The starting design is a 75-residue helical minibinder that lays its first and fourth helices against the strands and neighbouring loops of an archaeal metallopeptidase domain-containing protein.

Starting binder: SDDDKILELLLDLLWLAYKGEEKSKEFKKIAKKAEKLIKKSGNKKLIKKFEKKAKKGFDKNARYSVIDLLMELEN

Target, possibly a single domain of the full protein: MFVANAYIGRSVEVSGKVTVLSYAEKLEKAQSFEDVYRLVKQLVLERYGLRRGGMGLILADLPPHIAAYHEIGSNAIVVNQAMLNAVYSATKSREMVNSYLFVVLLHEYLHALGFDEKQTRELVREAVSSALPYDHVATKIASTSIYDALPELRKIVIQPTLSKPVLIKDFDTDNLSYIG

Modelled complex:
Amino acid sequence: MFVANAYIGRSVEVSGKVTVLSYAEKLEKAQSFEDVYRLVKQLVLERYGLRRGGMGLILADLPPHIAAYHEIGSNAIVVNQAMLNAVYSATKSREMVNSYLFVVLLHEYLHALGFDEKQTRELVREAVSSALPYDHVATKIASTSIYDALPELRKIVIQPTLSKPVLIKDFDTDNLSYIG
Amino acid sequence: SDDDKILELLLDLLWLAYKGEEKSKEFKKIAKKAEKLIKKSGNKKLIKKFEKKAKKGFDKNARYSVIDLLMELEN
Repeated sequence: MFVANAYIGRSVEVSGKVTVLSYAEKLEKAQSFEDVYRLVKQLVLERYGLRRGGMGLILADLPPHIAAYHEIGSNAIVVNQAMLNAVYSATKSREMVNSYLFVVLLHEYLHALGFDEKQTRELVREAVSSALPYDHVATKIASTSIYDALPELRKIVIQPTLSKPVLIKDFDTDNLSYIG
Repeated sequence: SDDDKILELLLDLLWLAYKGEEKSKEFKKIAKKAEKLIKKSGNKKLIKKFEKKAKKGFDKNARYSVIDLLMELEN
């Protein structure tokens, strides 16, 4: 009988190896920038023992070859909203957008923790491969490139949105983190 | 609120900076309007940051300067 196994999930062992939801399942269900960012922070804490708060998120048009950046001396990640739109247009999938955003935010979050580009690329690859299956789109993005992982994006001409930048409110509310 | 008005003005400045228009008359006009409201806000840290950026005229680093002000406002 499976009674004891059913109660394992009810014991609410949300940490450790007993997983209620995997990272893949959480990415599929994510419905906000903060949902995806929370997974980034959780993964970095689990794998590297590192964490910071006080990050903001801005969406703005950037050149097509730039997915995002973190400005040294600021507490902001800037994500290219033209690229976000292009990923959605190419895939029509919230899950694909969430997976793309996960890798992009992970990369910039590691920069915000003080890692250089070479270090960050290796840490992203290691963390994503530990959390997600080999064939997951986020794993492919982290291991190769967005264009290799999503070849349909090559058919899209990435156009500026011609929209005012957006500040995403409540992006980093996890622990009432100090911002400043 | 006054903070909401300041936010909108700073986002307008950021938009102009991304368009390469940080030296335009429109940027300067919006920056002066933002300065007035920022000074009235009593937010000492924001006032100090704005005054520092404005003294240098929001040079070719205008995007980064405006982002720094946006983050201070949300603090």

On helix 1, binder Leu11 and Trp15 lie against the target loop around Lys164 and Pro165, while Glu8 and Asp12 form salt bridges with that lysine. Binder Leu14 spans target Ile58 and Pro165, and binder Tyr18 reaches target Tyr69. Along helix 4, Tyr64 meets target Glu71, Ile67 meets target Ile58, Met71 rests on target Asn75 and Ala76, and Glu74 lies against target Leu167 and Lys169. All structures and effects on binding here are computational predictions, not measurements.

Each step alters the parent sequence, meaning the best design so far. The first changes binder glutamate 74 to phenylalanine, and the variant is expected to be a much weaker binder. Glutamate lies along target Leu167 and Lys169, whereas with phenylalanine the binder cannot be placed reliably. A ring might suit the leucine, but it is bulkier and offers the lysine no opposite charge, either of which could explain the loss.

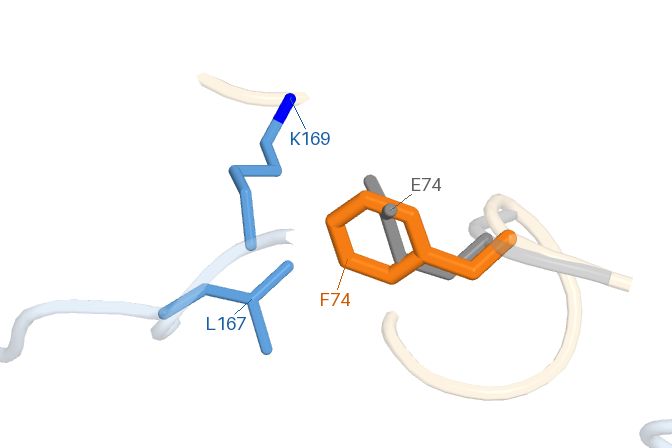
Glutamate 74 to phenylalanine, overlaid on the parent's pose near target Leu167 and Lys169, with the old side chain gray, the new one orange and target residues blue. In every panel, a dashed line is a polar contact in that particular model; the text follows the consensus of the predictions, so the two can differ.

Changing binder tryptophan 15 to glutamine is expected to give a weaker binder. The indole covers target Ser163, Lys164 and Pro165, and without it the docking becomes uncertain. Glutamine is smaller and more polar, so it is probably a poor substitute for a broad, flat face against this loop.

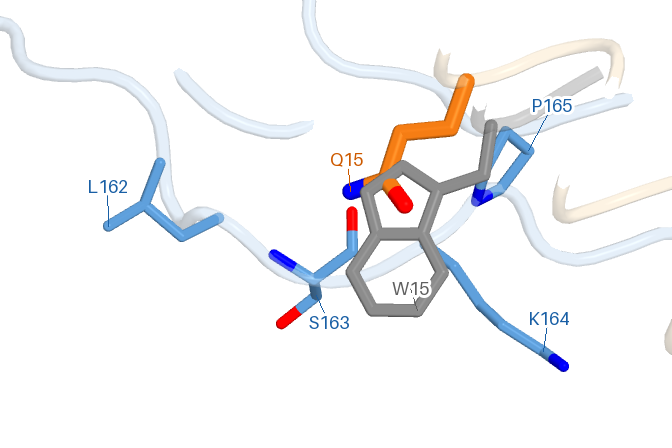
Tryptophan 15 to glutamine, beside target Leu162, Ser163, Lys164 and Pro165.

Next, binder leucine 11 goes to alanine, and a much weaker binder is expected. Leucine nestles against target Lys164 and Pro165, while the alanine variant finds no well-defined position. A methyl group presumably falls short of the proline ring and the hydrocarbon part of the lysine.

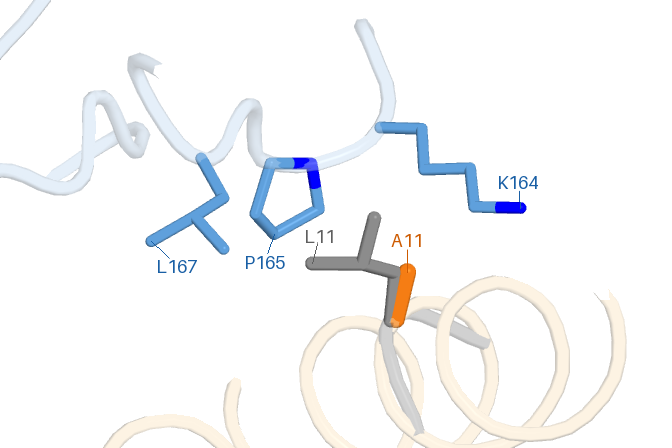
Leucine 11 to alanine, superposed on the parent's pose, with target Lys164, Pro165 and Leu167.

With the replacement of binder leucine 70 by isoleucine, the design is expected to be a stronger binder. Leucine only grazes target Ile58, whereas isoleucine settles against target Leu167. The two are alike in size and hydrophobicity, so the gain seems to come from shape: branching nearer the backbone may put carbon where Leu167 can meet it. Ile70 joins the parent sequence.

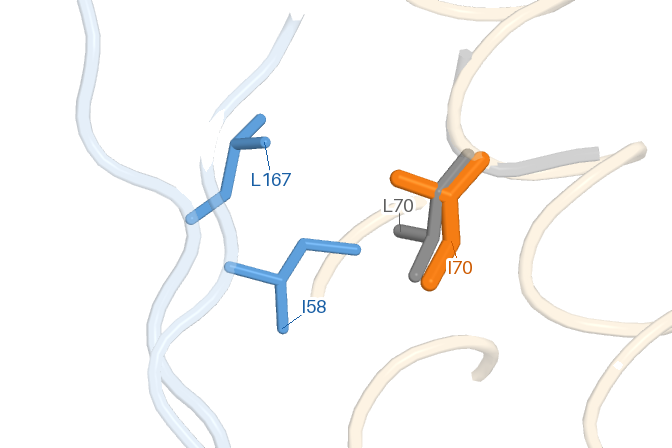
Leucine 70 to isoleucine, with target Ile58 and Leu167.

The next step takes binder tyrosine 18 to aspartate, for what is expected to be a far weaker binder. Tyrosine rests on target Ala60 and Leu62 and hydrogen bonds to target Tyr69; the variant yields no dependable complex. A short carboxylate would likely pay to shed its water against this largely nonpolar patch and gain little in return.

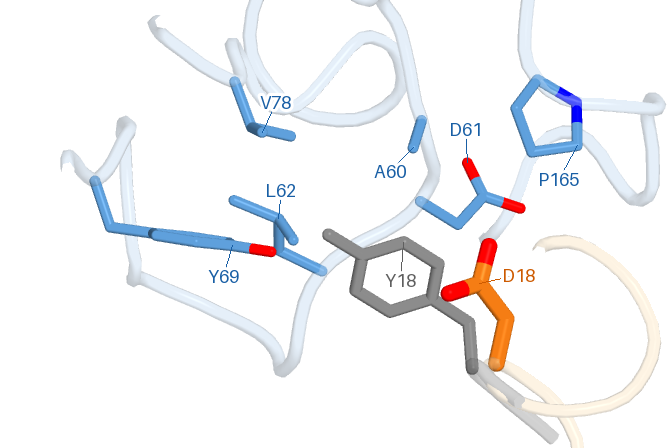
Tyrosine 18 to aspartate, among target Ala60, Asp61, Leu62 and Tyr69.

Binder leucine 11 to alanine is then tried with Ile70 present, and again the result is expected to be a much weaker binder. Removing the leucine from target Lys164 and Pro165 leaves the binding mode unresolved, as before. The new packing on helix 4 apparently cannot make up for this loss on helix 1.

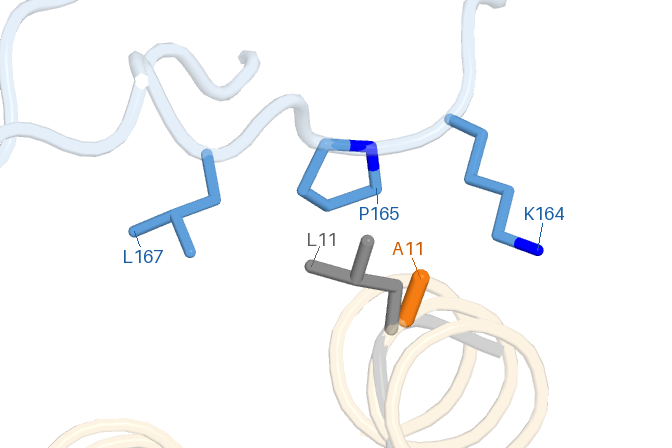
Leucine 11 to alanine, overlaid on the parent's pose beside target Lys164, Pro165 and Leu167.

When binder tyrosine 18 goes to leucine, the variant is expected to be a stronger binder. The hydrogen bond to target Tyr69 disappears, and leucine only brushes target Ala60, Asp61, Leu62, Tyr69 and Pro165, so the contacts do not account for the gain. Taken with the aspartate result, this suggests that nonpolar character matters more here than the hydroxyl or the ring. Leu18 is carried forward alongside Ile70.

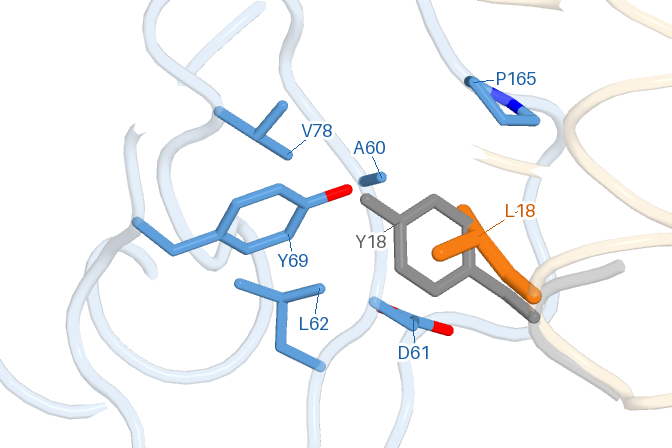
Tyrosine 18 to leucine, with target Ala60, Asp61, Leu62, Tyr69 and Pro165.

Turning binder methionine 71 to lysine is expected to make a much weaker binder. In the parent sequence, methionine fits against target Gly56, Asn75 and Ala76; with lysine, no trustworthy placement emerges. Both side chains are long and flexible, which points to the charge as the trouble, since none of those target residues can balance it.

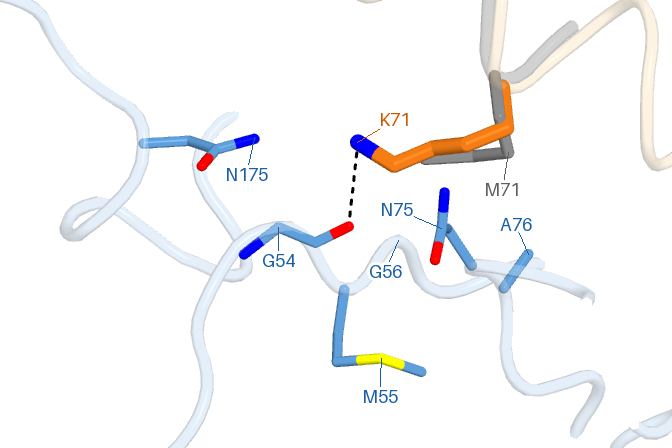
Methionine 71 to lysine, near target Gly54, Met55, Gly56, Asn75 and Ala76.

One helical turn away, binder isoleucine 67 changes to tryptophan, and the design is expected to be a far weaker binder. Isoleucine sits against Ile58 on a target strand, while the tryptophan variant has no clear docked arrangement. The indole may simply be too large to let helix 4 lie close to the strand.

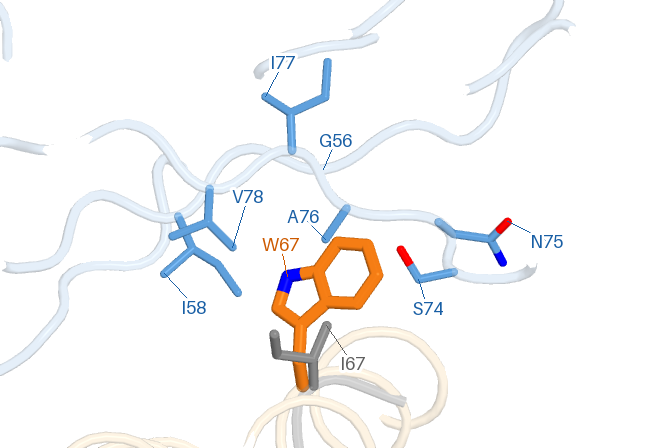
Isoleucine 67 to tryptophan, laid onto the parent's pose, with target Gly56, Ile58, Ala76 and Val78.

At the same binder position, isoleucine 67 to methionine is expected to produce a much weaker binder. Methionine leaves target Ile58 for target Tyr69 and Val78, and binder Arg63 loses its own packing against Tyr69. The longer side chain may be competing with the arginine for that ring. Hydrophobicity alone does not seem to suffice at position 67, and the compact isoleucine stays.

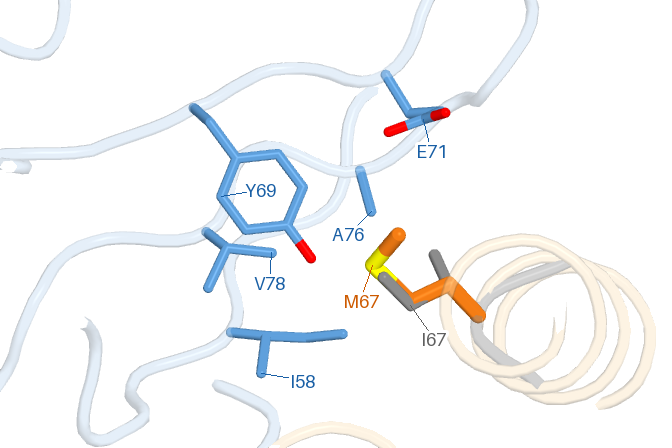
Isoleucine 67 to methionine, among target Ile58, Tyr69 and Val78.

The following step changes binder arginine 63 to phenylalanine, and the expectation is a much weaker binder. Arginine both lies against target Tyr69 and forms a salt bridge with target Glu71. The variant cannot be docked with any certainty. Phenylalanine could in principle pack against a tyrosine, but it cannot supply the ion pair, a plausible reason for the drop.

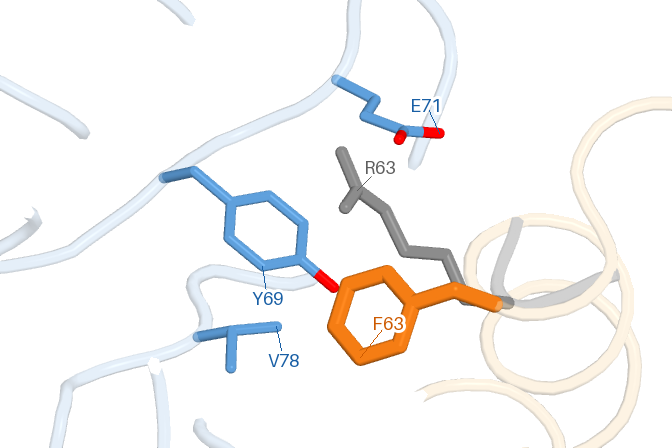
Arginine 63 to phenylalanine, superposed on the parent's pose near target Tyr69, Glu71 and Val78.

With binder methionine 71 changed to serine, the design is expected to be a much weaker binder. Serine touches target Ser74 and Asn75 and hydrogen bonds to the Asn75 backbone, but gives up methionine's contacts with target Gly56 and Ala76. Its neighbours adjust too: binder Tyr64 trades target Ser74 for Tyr69, binder Ile70 picks up target Ile58, and binder Arg63 loses both target Tyr69 and the salt bridge to target Glu71. The new contacts apparently do not repay what the methionine and arginine provided.

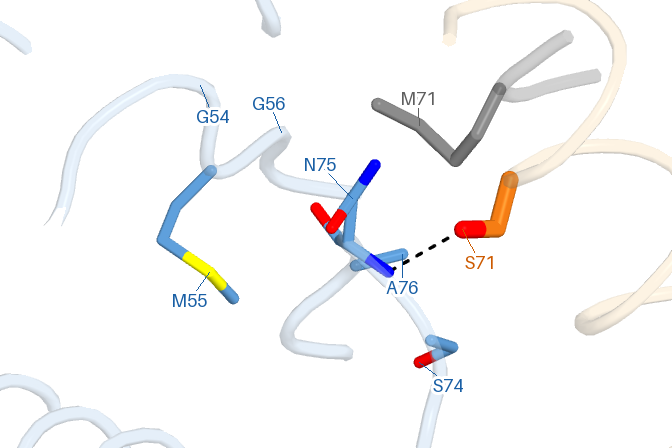
Methionine 71 to serine, with target Gly56, Ser74, Asn75 and Ala76.

Back on helix 1, binder aspartate 12 to glycine is expected to yield a far weaker binder. The salt bridge to target Lys164 dwindles to a glancing contact. Binder Glu8 also loses its backbone hydrogen bond with that lysine, and binder Arg63 comes off target Tyr69, although binder Trp15 gains target Leu162. Glycine tends to loosen helices, so added flexibility may compound the loss of charge.

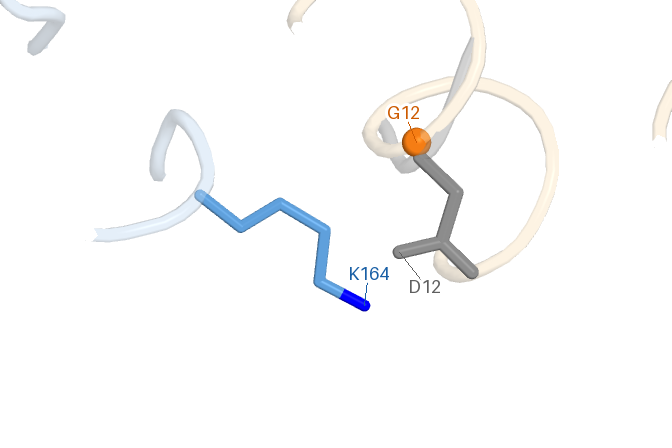
Aspartate 12 to glycine, next to target Lys164.

After changing binder glutamate 74 to aspartate, the design is expected to be about as strong a binder as before. Aspartate keeps the contact with target Leu167 but lacks the salt bridge that glutamate now makes to target Lys169, and binder Ile70 gains contact with target Ile58. That bridge therefore looks dispensable, and phenylalanine may have suffered more from its bulk or from removing the negative charge altogether. The parent sequence keeps Glu74.

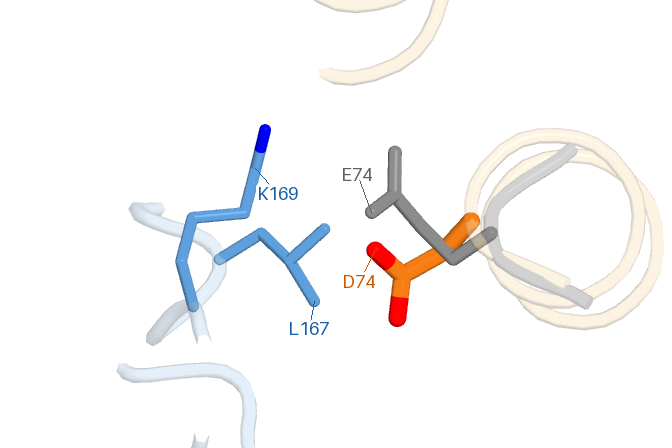
Glutamate 74 to aspartate, beside target Leu167 and Lys169.

Binder leucine 11 to arginine gives what is expected to be a much weaker binder. Leucine's fit against target Lys164 and Pro165 gives way to a poorly determined complex. Arginine has the reach that alanine lacks, but would bring a positive charge close to the lysine. Both replacements fit the idea that this position needs nonpolar bulk.

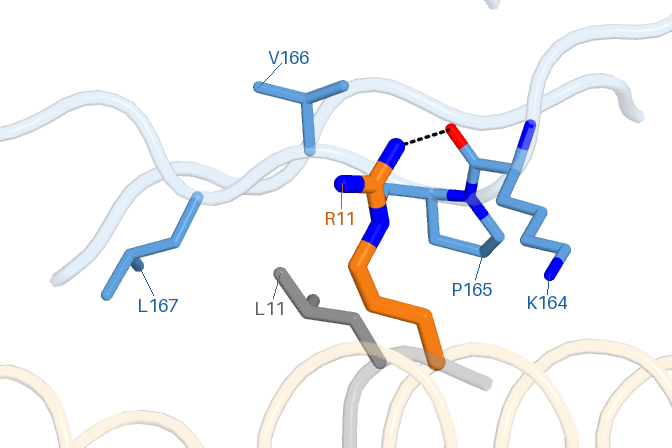
Leucine 11 to arginine, with target Lys164, Pro165, Val166 and Leu167.

On helix 4, binder tyrosine 64 goes to lysine, and the variant is expected to be a stronger binder. Tyrosine contacts target Glu71 and Ser74, whereas lysine lies along target Glu71 and Gly73. A flexible, positive side chain plausibly suits a loop bearing a glutamate, although this lysine makes no salt bridge in the model. Lys64 is kept.

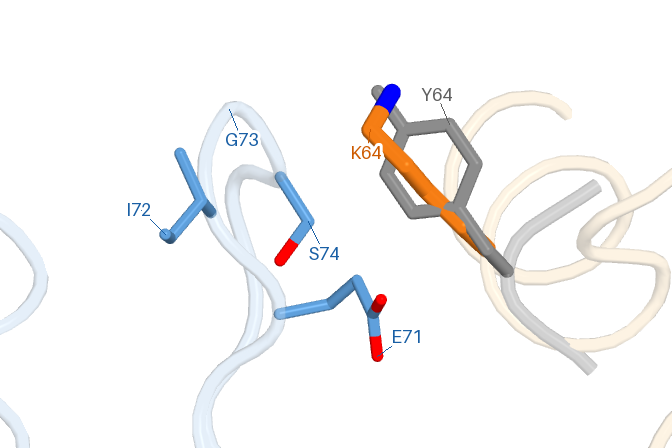
Tyrosine 64 to lysine, along target Glu71, Ile72, Gly73 and Ser74.

The best design of the series combines Leu18, Lys64 and Ile70, and is expected to be a much stronger binder than the start, with a confidently predicted interface.

Its sequence is: SDDDKILELLLDLLWLALKGEEKSKEFKKIAKKAEKLIKKSGNKKLIKKFEKKAKKGFDKNARKSVIDLIMELEN

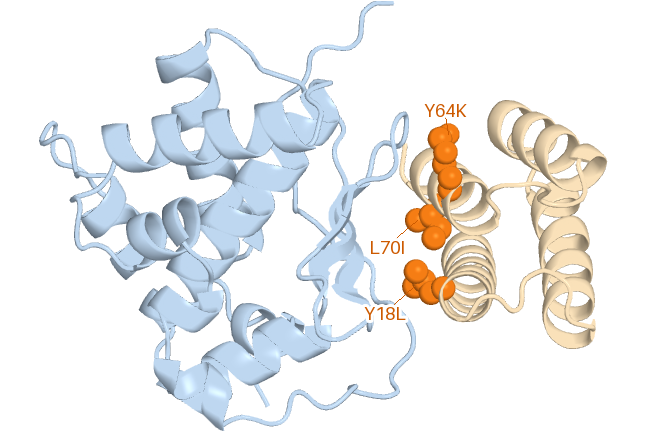
The whole final complex, with the target pale blue, the binder pale orange and the side chains that differ from the start as orange spheres.

The predictions favor a binder that grips the target's Lys164 and Pro165 loop with hydrophobic side chains flanked by acids. On helix 1, that means leucine at 11, a broad aromatic at 15 and aspartate at 12, supported by Glu8 and Leu14, which are never varied. Position 18, beside target Tyr69, does best with a moderately sized nonpolar residue.

On helix 4, they favor positive side chains at 63 and 64 facing target Glu71, isoleucine at 70 against target Leu167, methionine at 71 over target Gly56, Asn75 and Ala76, and either acid at 74. Isoleucine is also preferred at 67, even though it is not among the main contacts of the final complex. The changes to avoid, by these predictions, are charges at 11, 18 or 71, small side chains at 11 or 71, loss of the ring at 15, glycine at 12, longer or bulkier residues at 67, and phenylalanine in place of the charged residues at 63 and 74.